# Mutations in a minibinder against a YmaF family protein

The target was a YmaF family protein from Bacillota.

Target sequence: MPENAEEPGPALKQAEELYRIHVHAQTGATSVAAGHVHMHPGVSGAAQGRGASHYHRLWGATTYNDGHFHTYNGQTGPAELLGDGYHTHYFRFDTSYNEGHDHVLAGFVEPVREMPG

Starting binder sequence: RRLLLRIRAHGMEIDVYRDDDGTFSVAGVVDGREFYIARNLKTERQARRIARIAHRMVEKDPDALKPNFNQ

The predicted pose of the binder on its target:
């Protein structure tokens, strides 16, 4: 049940729903720590929040390197518009602490076309 | 791969490439070590836009994109 009457009309509501129904792929290498890196391929959670302020959860396990792996659980910043209806998101956060160290993940997710151009 | 754009800020290099598979990427370089800022991009325009956004972020916070800058 909606908590209260939604002010947007059907067209605005549809635009918000289109903007909210998507995910982004991403991968990259972590920061160097303890003489090594890990890759962190994954697919984000569904968009959360509204419009250009929406964001995505990123979580998973890194690759197994140097005899171990890490987990990560963080979220992106807001949408960064790229033109032609495409957008991306910046992320930066730490992995779990394992084997006496952690790493940083930072970068941009693969762009997705969300809004009609 | 072919270098299309290079930006330098705060000891970091931000490079845009056209990769051999026809996609585009944005790489960072610090102390001669390269890492991906973004990859598997569809167009040069997207890559250049991401590079400009990355440049702005690094100007505001030199550690924004460089994992090795955390101490």
């Amino acid at each position: 049940m909606p908590e209260n009457a939604e002010e947007p009309g059907p067209a605005l509501k549809q635009a918000e729903e289109l903007y909210r129904i998507h995910v982004h792929a991403q991968t990259g290498a972590t920061s160097v720590a303890a003489g090594h890196v890990h890759m962190h391929p994954g697919v984000s959670g569904a968009a959360q929040g509204r419009g250009a302020s929406h964001y995505h959860r990123l979580w998973g396990a890194t690759t197994y390197n140097d005899g171990h792996f890490h987990t990560y659980n963080g979220q992106t910043g807001p949408a960064e518009l790229l033109g032609d209806g495409y957008h991306t998101h910046y992320f930066r956060f730490d992995t779990s602490y394992n084997e006496g160290h952690d790493h940083v993940l930072a970068g941009f997710v693969e762009p997705v076309r969300e809004m009609p151009g | 791969r072919r270098l299309l754009l290079r930006i330098r800020a705060h000891g970091m290099e931000i490079d845009v490439y056209r990769d051999d598979d026809g996609t585009f990427s944005v790489a960072g370089v610090v102390d001669g070590r390269e890492f991906y800022i973004a990859r598997n991009l569809k167009t040069e325009r997207q890559a250049r836009r991401i590079a400009r956004i990355a440049h702005r972020m690094v100007e505001k916070d030199p550690d924004a994109l460089k994992p090795n800058f955390n101490q």

All structures and effects reported here came from computation, and none from experiment.

## Helix 1, strand 4 and neighboring loops

The first design combined the binder mutations A54M, in helix 1, and N70D, near the C terminus, and the predicted effect was negative. Ala54 had rested against target Phe108, whereas Met54 found no stable contact, perhaps because the longer chain did not fit there. Asp70 only grazed target Val32, Ala33 and Ala34, where Asn70 had made no lasting contact. The starting sequence remained the working design.

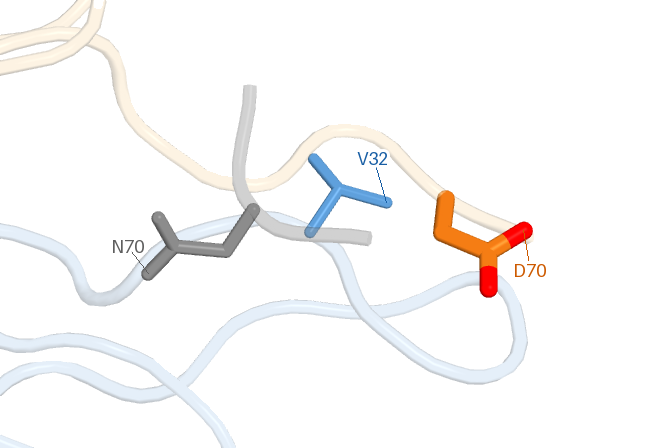
N70D near target Val32, with the old binder laid onto the new pose and, as in all close-ups, the old side chain gray, the new one orange and target residues blue. Dashes in these pictures mark polar contacts in a single prediction; the text counts only contacts that most of the models share.

Pairing the loop mutation K42R with I50A in helix 1 had a negative effect, and no reliable binding pose emerged. Lys42 had lain against target Tyr86, and Ile50 against target Leu82, Thr88 and Phe108. Alanine would leave much of that largely hydrophobic patch uncovered, a plausible cause, although the two mutations were not separated.

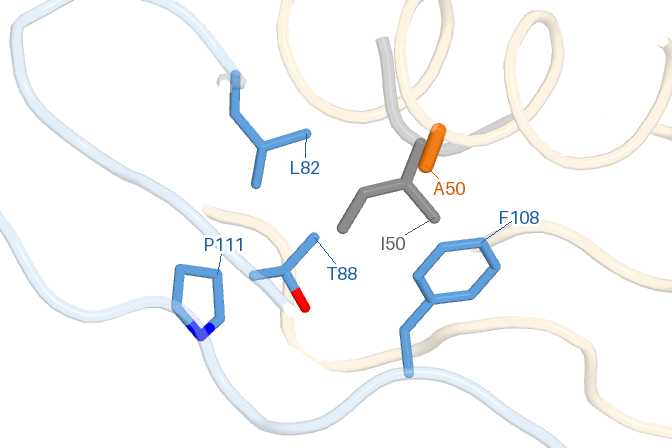
I50A with target Leu82, Thr88, Phe108 and Pro111.

I37R in strand 4, together with I50V, was roughly neutral. Ile37 had packed against target Phe108 and shared a backbone hydrogen bond with it, while Arg37 merely brushed that residue and target Thr27. Val50 kept target Leu82 and Phe108 but no longer reached Thr88. New contacts elsewhere, including a salt bridge from binder Arg39 to target Glu110, may have offset these losses. Neither mutation was kept.

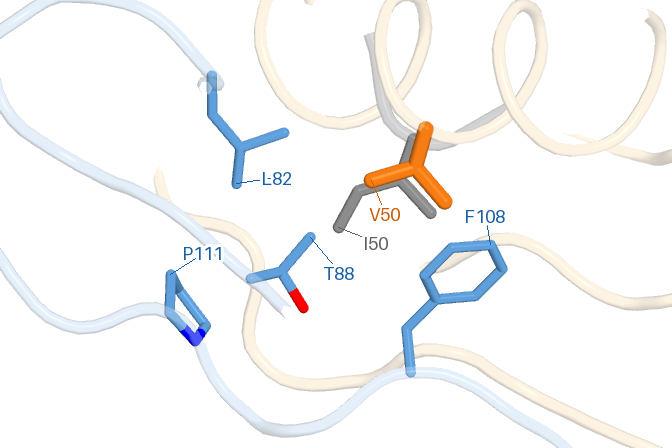
I50V with target Leu82, Thr88, Phe108 and Pro111.

For A38G in strand 4 with R49V in helix 1, the effect was negative, and the complex could not be modelled with confidence. Ala38 had hardly touched target Phe108, while Arg49 had contacted target Leu82 and hydrogen-bonded to the backbone of Leu81. Glycine can loosen a strand and β-branched valine is a poor helix former, so either could have disturbed the binder's fold.

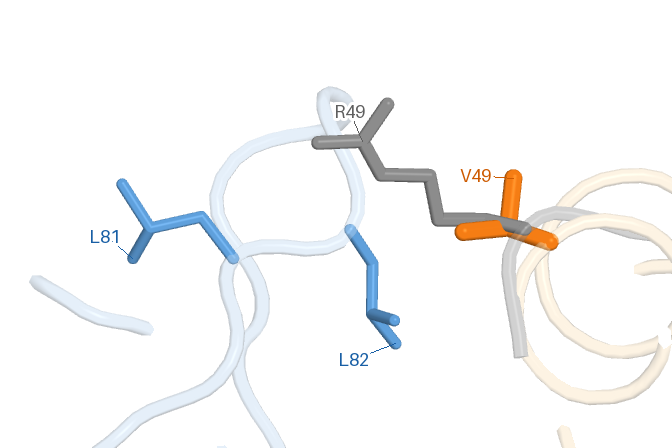
R49V with target Leu81 and Leu82.

The strand 4 mutation Y36F made essentially no difference. Tyr36 had only skimmed target Ala106, whereas Phe36, lacking the hydroxyl, settled against target Thr27, Gly28, Ala29 and Met39. Binder Arg39 meanwhile lost its contact with target Thr27, so one contact may simply have replaced another. The working design was unchanged.

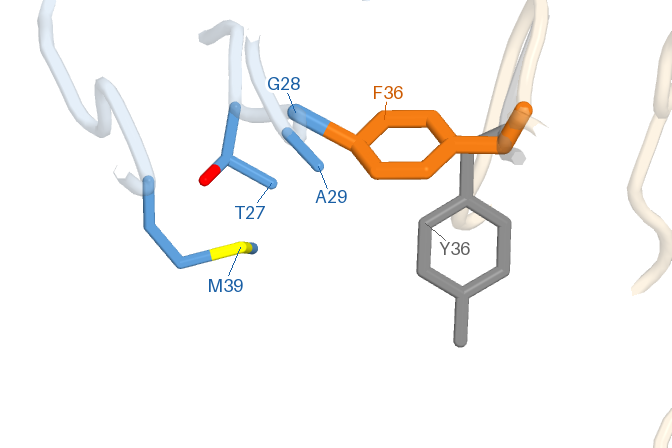
Y36F with target Thr27, Gly28, Ala29 and Met39.

## The binder loops and the helix 1 face

N68D, in the binder's C-terminal loop, had a negative effect and left the pose uncertain. Asn68 had been only loosely associated with target Ser31 and Val32. Aspartate adds a charge and removes a hydrogen-bond donor, but such faint contacts did not explain the result.

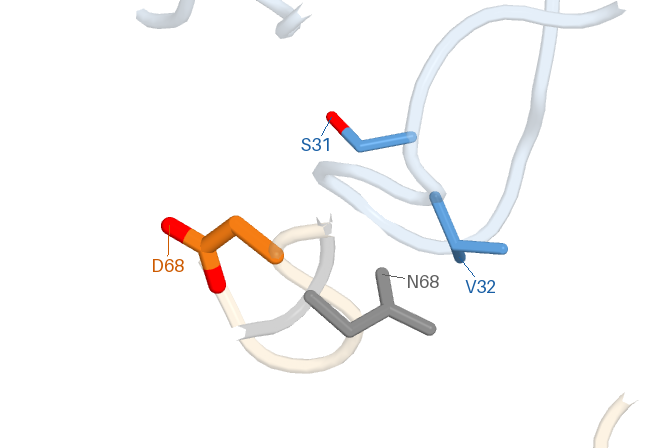
N68D with target Ser31 and Val32.

The next design carried R39S, in the loop after strand 4, and R49A, in helix 1. Its predicted effect was positive. Arg39 had packed against target Thr27, while Ser39 made only glancing contact with Thr27 and Glu110. Ala49 gave up the hydrogen bond to the target Leu81 backbone but still touched Leu82. The contacts alone did not account for the gain. Removing two long, flexible side chains may have eased the fit, and alanine suits a helix, but neither mutation could be credited individually. Both entered the working design.

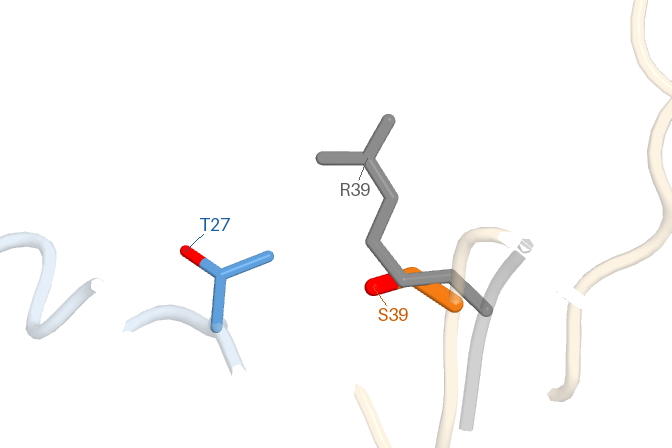
R39S with target Thr27.

With I53Y in helix 1, the effect was strongly negative, and no dependable pose was found. Ile53 had fitted against target Glu80 and Phe108. A rigid phenol ring is much larger than isoleucine and probably could not be accommodated between them.

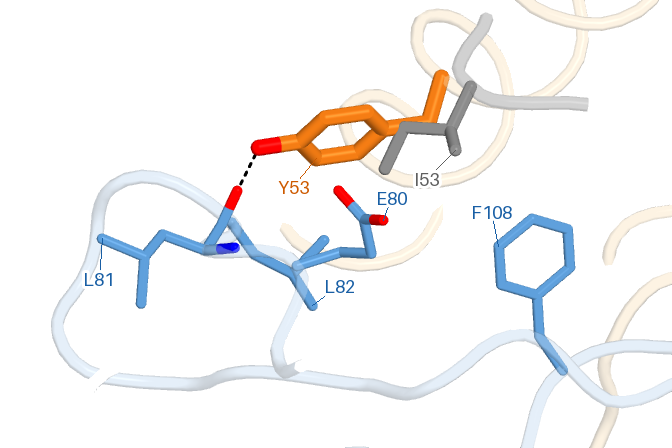
I53Y with target Glu80, Leu81, Leu82 and Phe108.

Combining Q46I in helix 1 with N68E in the C-terminal loop gave a strongly negative effect and an unresolved pose. In the working design, Gln46 packed against target Leu82 and Pro111 and hydrogen-bonded to Asp84, a bond that an isoleucine side chain cannot make. Asn68 had lightly touched target Ser31, Val32, Arg92 and Val104. Since an acidic residue at position 68 had already been unfavorable, either mutation could have been responsible.

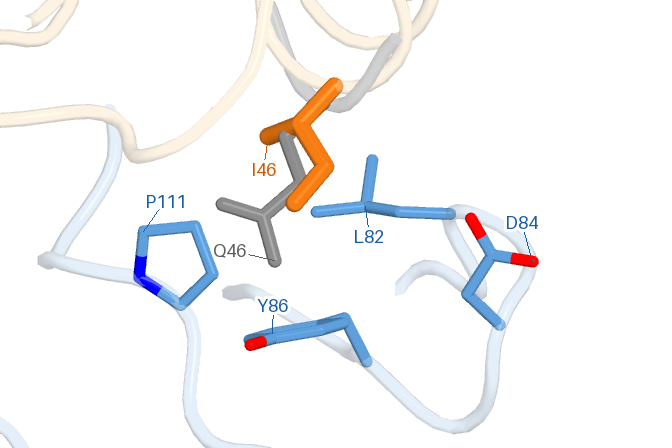
Q46I with target Leu82, Asp84, Tyr86 and Pro111.

L65F, in the loop following helix 1, produced a positive effect. Leu65 had contacted target Tyr90, Ala106 and Phe108. Phe65 retained both aromatic partners and exchanged Ala106 for Gly107. Glycine has no side chain and leaves the strand surface open, so a flat, nonpolar ring likely covered this site better than leucine did. The mutation was carried forward.

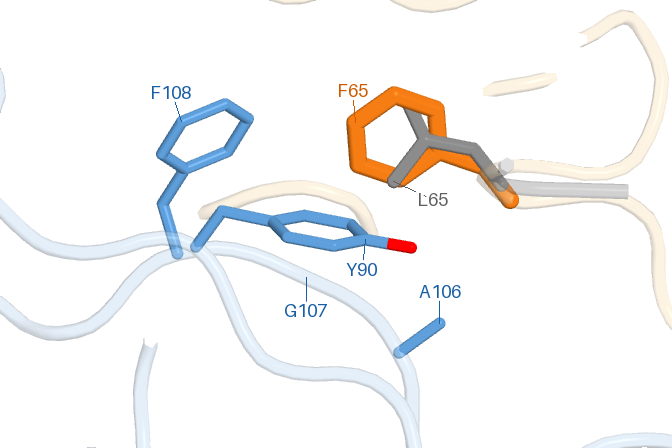
L65F with target Tyr90, Ala106, Gly107 and Phe108.

## The surface around target Leu82 and Phe108

When I50F in helix 1 was joined with the loop mutation F65V, the effect was strongly negative. Phe50 kept the contacts of Ile50 with target Leu82, Thr88 and Phe108 and added Pro111, but Val65 lost target Tyr90 and Gly107, touching only Phe108. Binder Ile37 also lost its backbone hydrogen bond to target Phe108, and binder Asn40 separated from target Glu110. A new salt bridge from binder Arg45 to target Asp84 did not compensate. Extra bulk at one site, lost coverage at the other, or both may have shifted the binder.

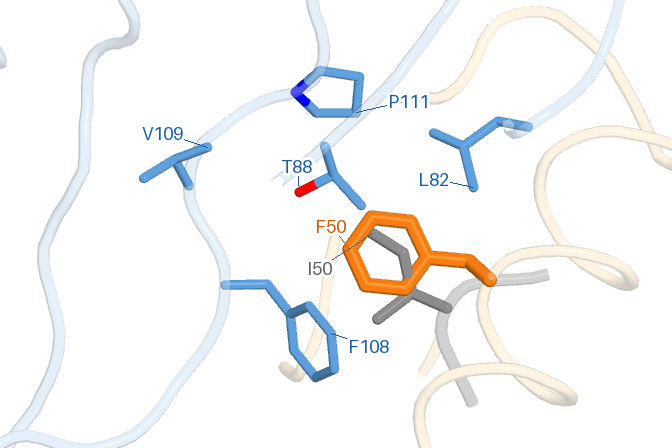
I50F with target Leu82, Thr88, Phe108, Val109 and Pro111.

The effect of Q46N, which shortened a helix 1 side chain by one methylene, was negative. Asn46 touched target Leu82 and Tyr86 but lacked glutamine's contact with Pro111 and its hydrogen bond to Asp84, although binder Arg45 gained a contact with target Gly83. The amide apparently needed the longer reach of glutamine.

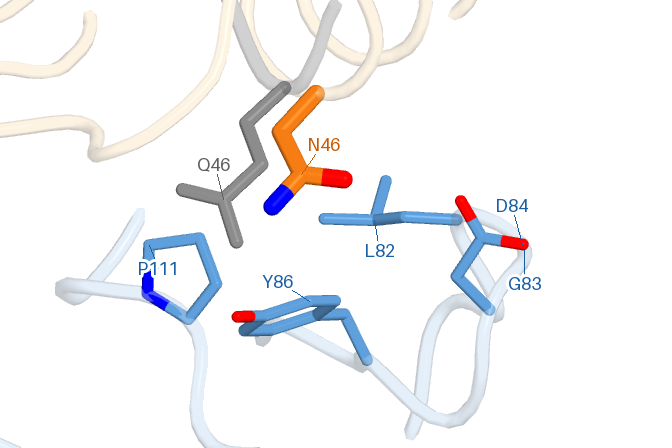
Q46N with target Leu82, Gly83, Asp84, Tyr86 and Pro111.

Two helix 1 mutations, Q46Y and M57T, together had a strongly negative effect, and the binder could not be placed reliably. Tyrosine put a bulky ring where Gln46 had bonded to target Asp84. Threonine was shorter and more polar than Met57, which had extended to target Tyr90 and Phe108. Either could have disrupted the interface.

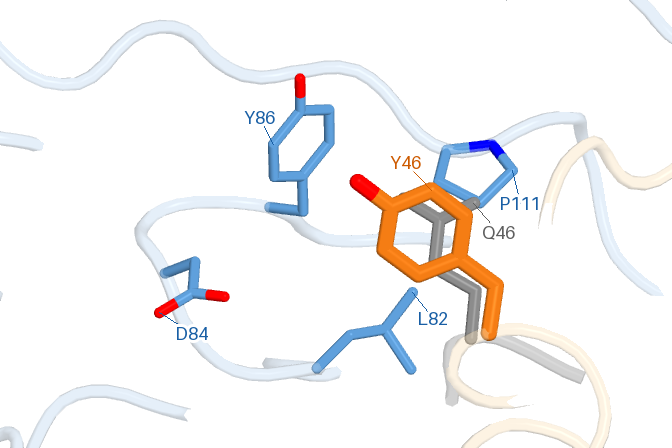
Q46Y with target Leu82, Asp84, Tyr86 and Pro111.

I53T, in the same helix, proved strongly negative. Thr53 still touched target Phe108 but lost the contact that Ile53 had made with Glu80. Threonine keeps the β-branch while shortening the side chain and adding a hydroxyl. Together with the tyrosine result, this suggested a site sensitive to both size and polarity.

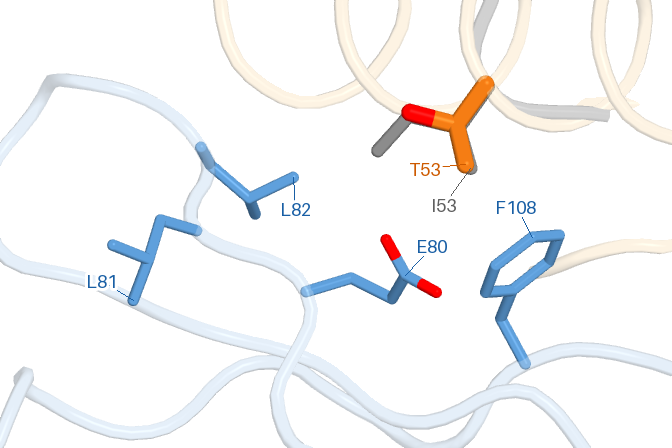
I53T with target Glu80, Leu81, Leu82 and Phe108.

A design with Q46M and I53L, both in helix 1, also showed a strongly negative effect. Met46 contacted target Tyr86 and Pro111 but lost Leu82 and the hydrogen bond to Asp84. Leu53 kept target Glu80 and Phe108 and added Leu82, while binder Ile50 moved from target Thr88 toward Pro111. Binder Arg45 gained a salt bridge to target Asp84, and binder Lys66 a backbone hydrogen bond to target Arg92. The additions evidently did not offset the losses, but the share of each mutation remained unknown.

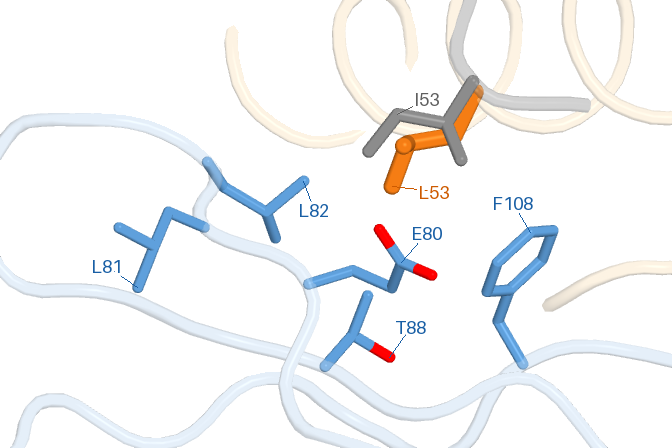
I53L with target Glu80, Leu81, Leu82, Thr88 and Phe108.

## Contacts along the target segment from Gly107 to Pro111

For L41Y, in the loop before helix 1, the predicted effect was strongly negative. Leu41 had simply packed against target Pro111. Tyr41 kept that contact, added target Glu110, and hydrogen-bonded to Thr88 and the backbone of Val109, while binder Gln46 lost target Pro111. The new contacts looked favorable and did not explain the outcome, though the ring may have crowded the neighboring helix.

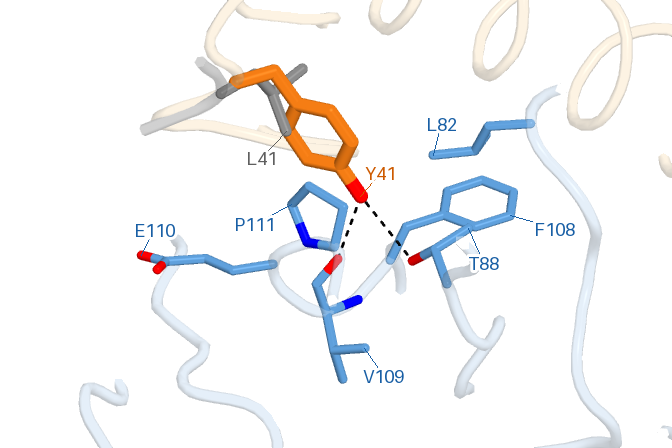
L41Y with target Leu82, Thr88, Phe108, Val109, Glu110 and Pro111.

Adding a hydroxyl through the loop mutation F65Y had a strongly negative effect. Tyr65 remained against target Tyr90 and Phe108 but lost Gly107 and gained no hydrogen bond. An unpaired polar group probably suited this site poorly and kept the ring from lying as phenylalanine had.

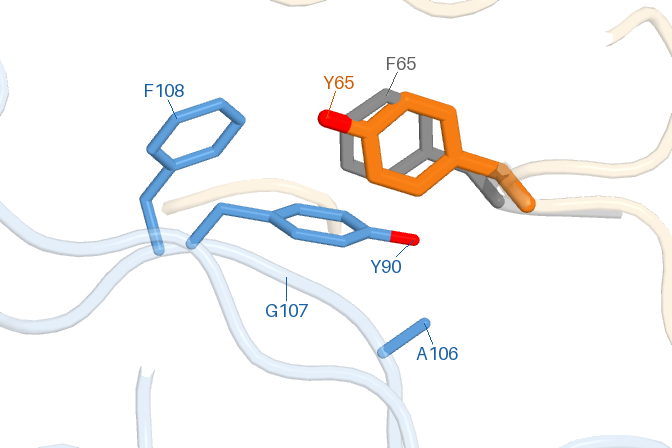
F65Y with target Tyr90, Ala106, Gly107 and Phe108.

Y36F in strand 4 was then tested on the current working design, and the effect was positive. Here Tyr36 had contacted target Gly28 and Met39, whereas Phe36 lay against Thr27, Gly28 and Gly107. Without its hydroxyl, the ring may have fitted more closely over the two glycines. The earlier neutral result suggested that the benefit depended on the intervening mutations, perhaps the removal of binder Arg39 from target Thr27 or the arrival of binder Phe65 at target Gly107. Y36F was retained.

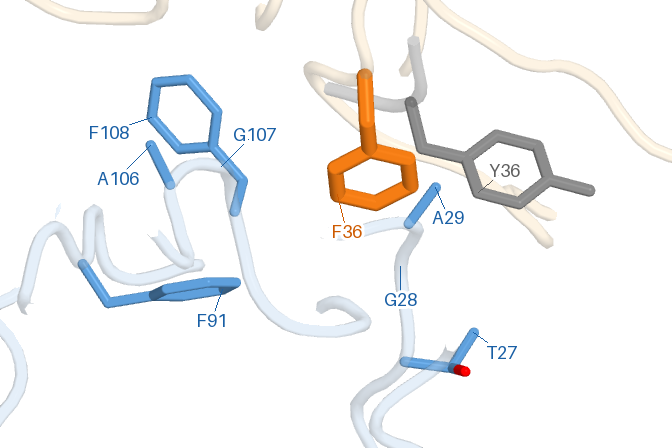
Y36F with target Thr27, Gly28, Ala29, Phe91, Ala106, Gly107 and Phe108.

The helix 1 mutation I50R was strongly negative in effect and yielded no trustworthy pose. Ile50 had sat against target Leu82, Thr88 and Phe108. Arginine would bring a long, charged side chain into that mostly nonpolar patch, probably at a cost in both fit and desolvation. The working design kept Ile50.

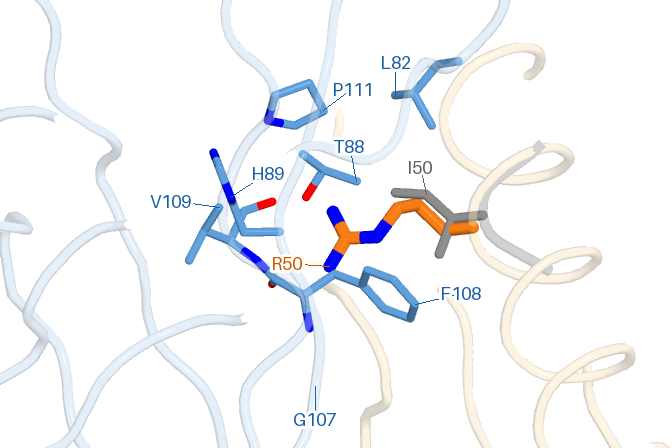
I50R, with the variant laid onto the earlier design's pose, beside target Leu82, Thr88, His89, Gly107, Phe108, Val109 and Pro111.

## The complete interface

The best design carried Y36F, R39S, R49A and L65F. Its interface was modelled with confidence, and the combined predicted effect relative to the start was strongly positive.

Best binder sequence: RRLLLRIRAHGMEIDVYRDDDGTFSVAGVVDGREFFIASNLKTERQARAIARIAHRMVEKDPDAFKPNFNQ

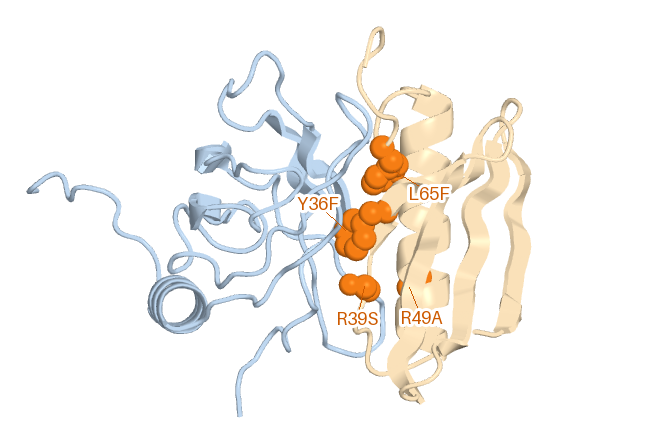
The whole final complex, with the target pale blue, the binder pale orange and the side chains that differ from the start as orange spheres.

The predictions favored a hydrophobic center around target Phe108 and Leu82, covered by medium-sized aliphatic side chains at binder positions 50 and 53. Isoleucine served best at both, although valine at 50 was tolerated in one paired design. Binder Ile37 added packing and a backbone hydrogen bond to target Phe108, and binder Met57 covered target Tyr90. Phenylalanine was preferred to tyrosine at binder position 65 and, with the other mutations present, at 36, where both rings met target Gly107.

Around this center, the models favored binder Gln46 reaching target Asp84, binder Leu41 against target Pro111, and the small pair Ser39 and Ala49 in place of two binder arginines. Hydrogen bonds from binder Asn40 to target Glu110, and from the binder's C-terminal loop to target Tyr90 and Arg92, completed the rim. The predictions argued against arginine at binder position 50, tyrosine or threonine at 53, tyrosine at 41 or 65, a shorter amide at 46, and aspartate at 68. Overall, they favored closely fitting nonpolar side chains with a few well-placed polar bonds over bulkier residues that merely added contacts.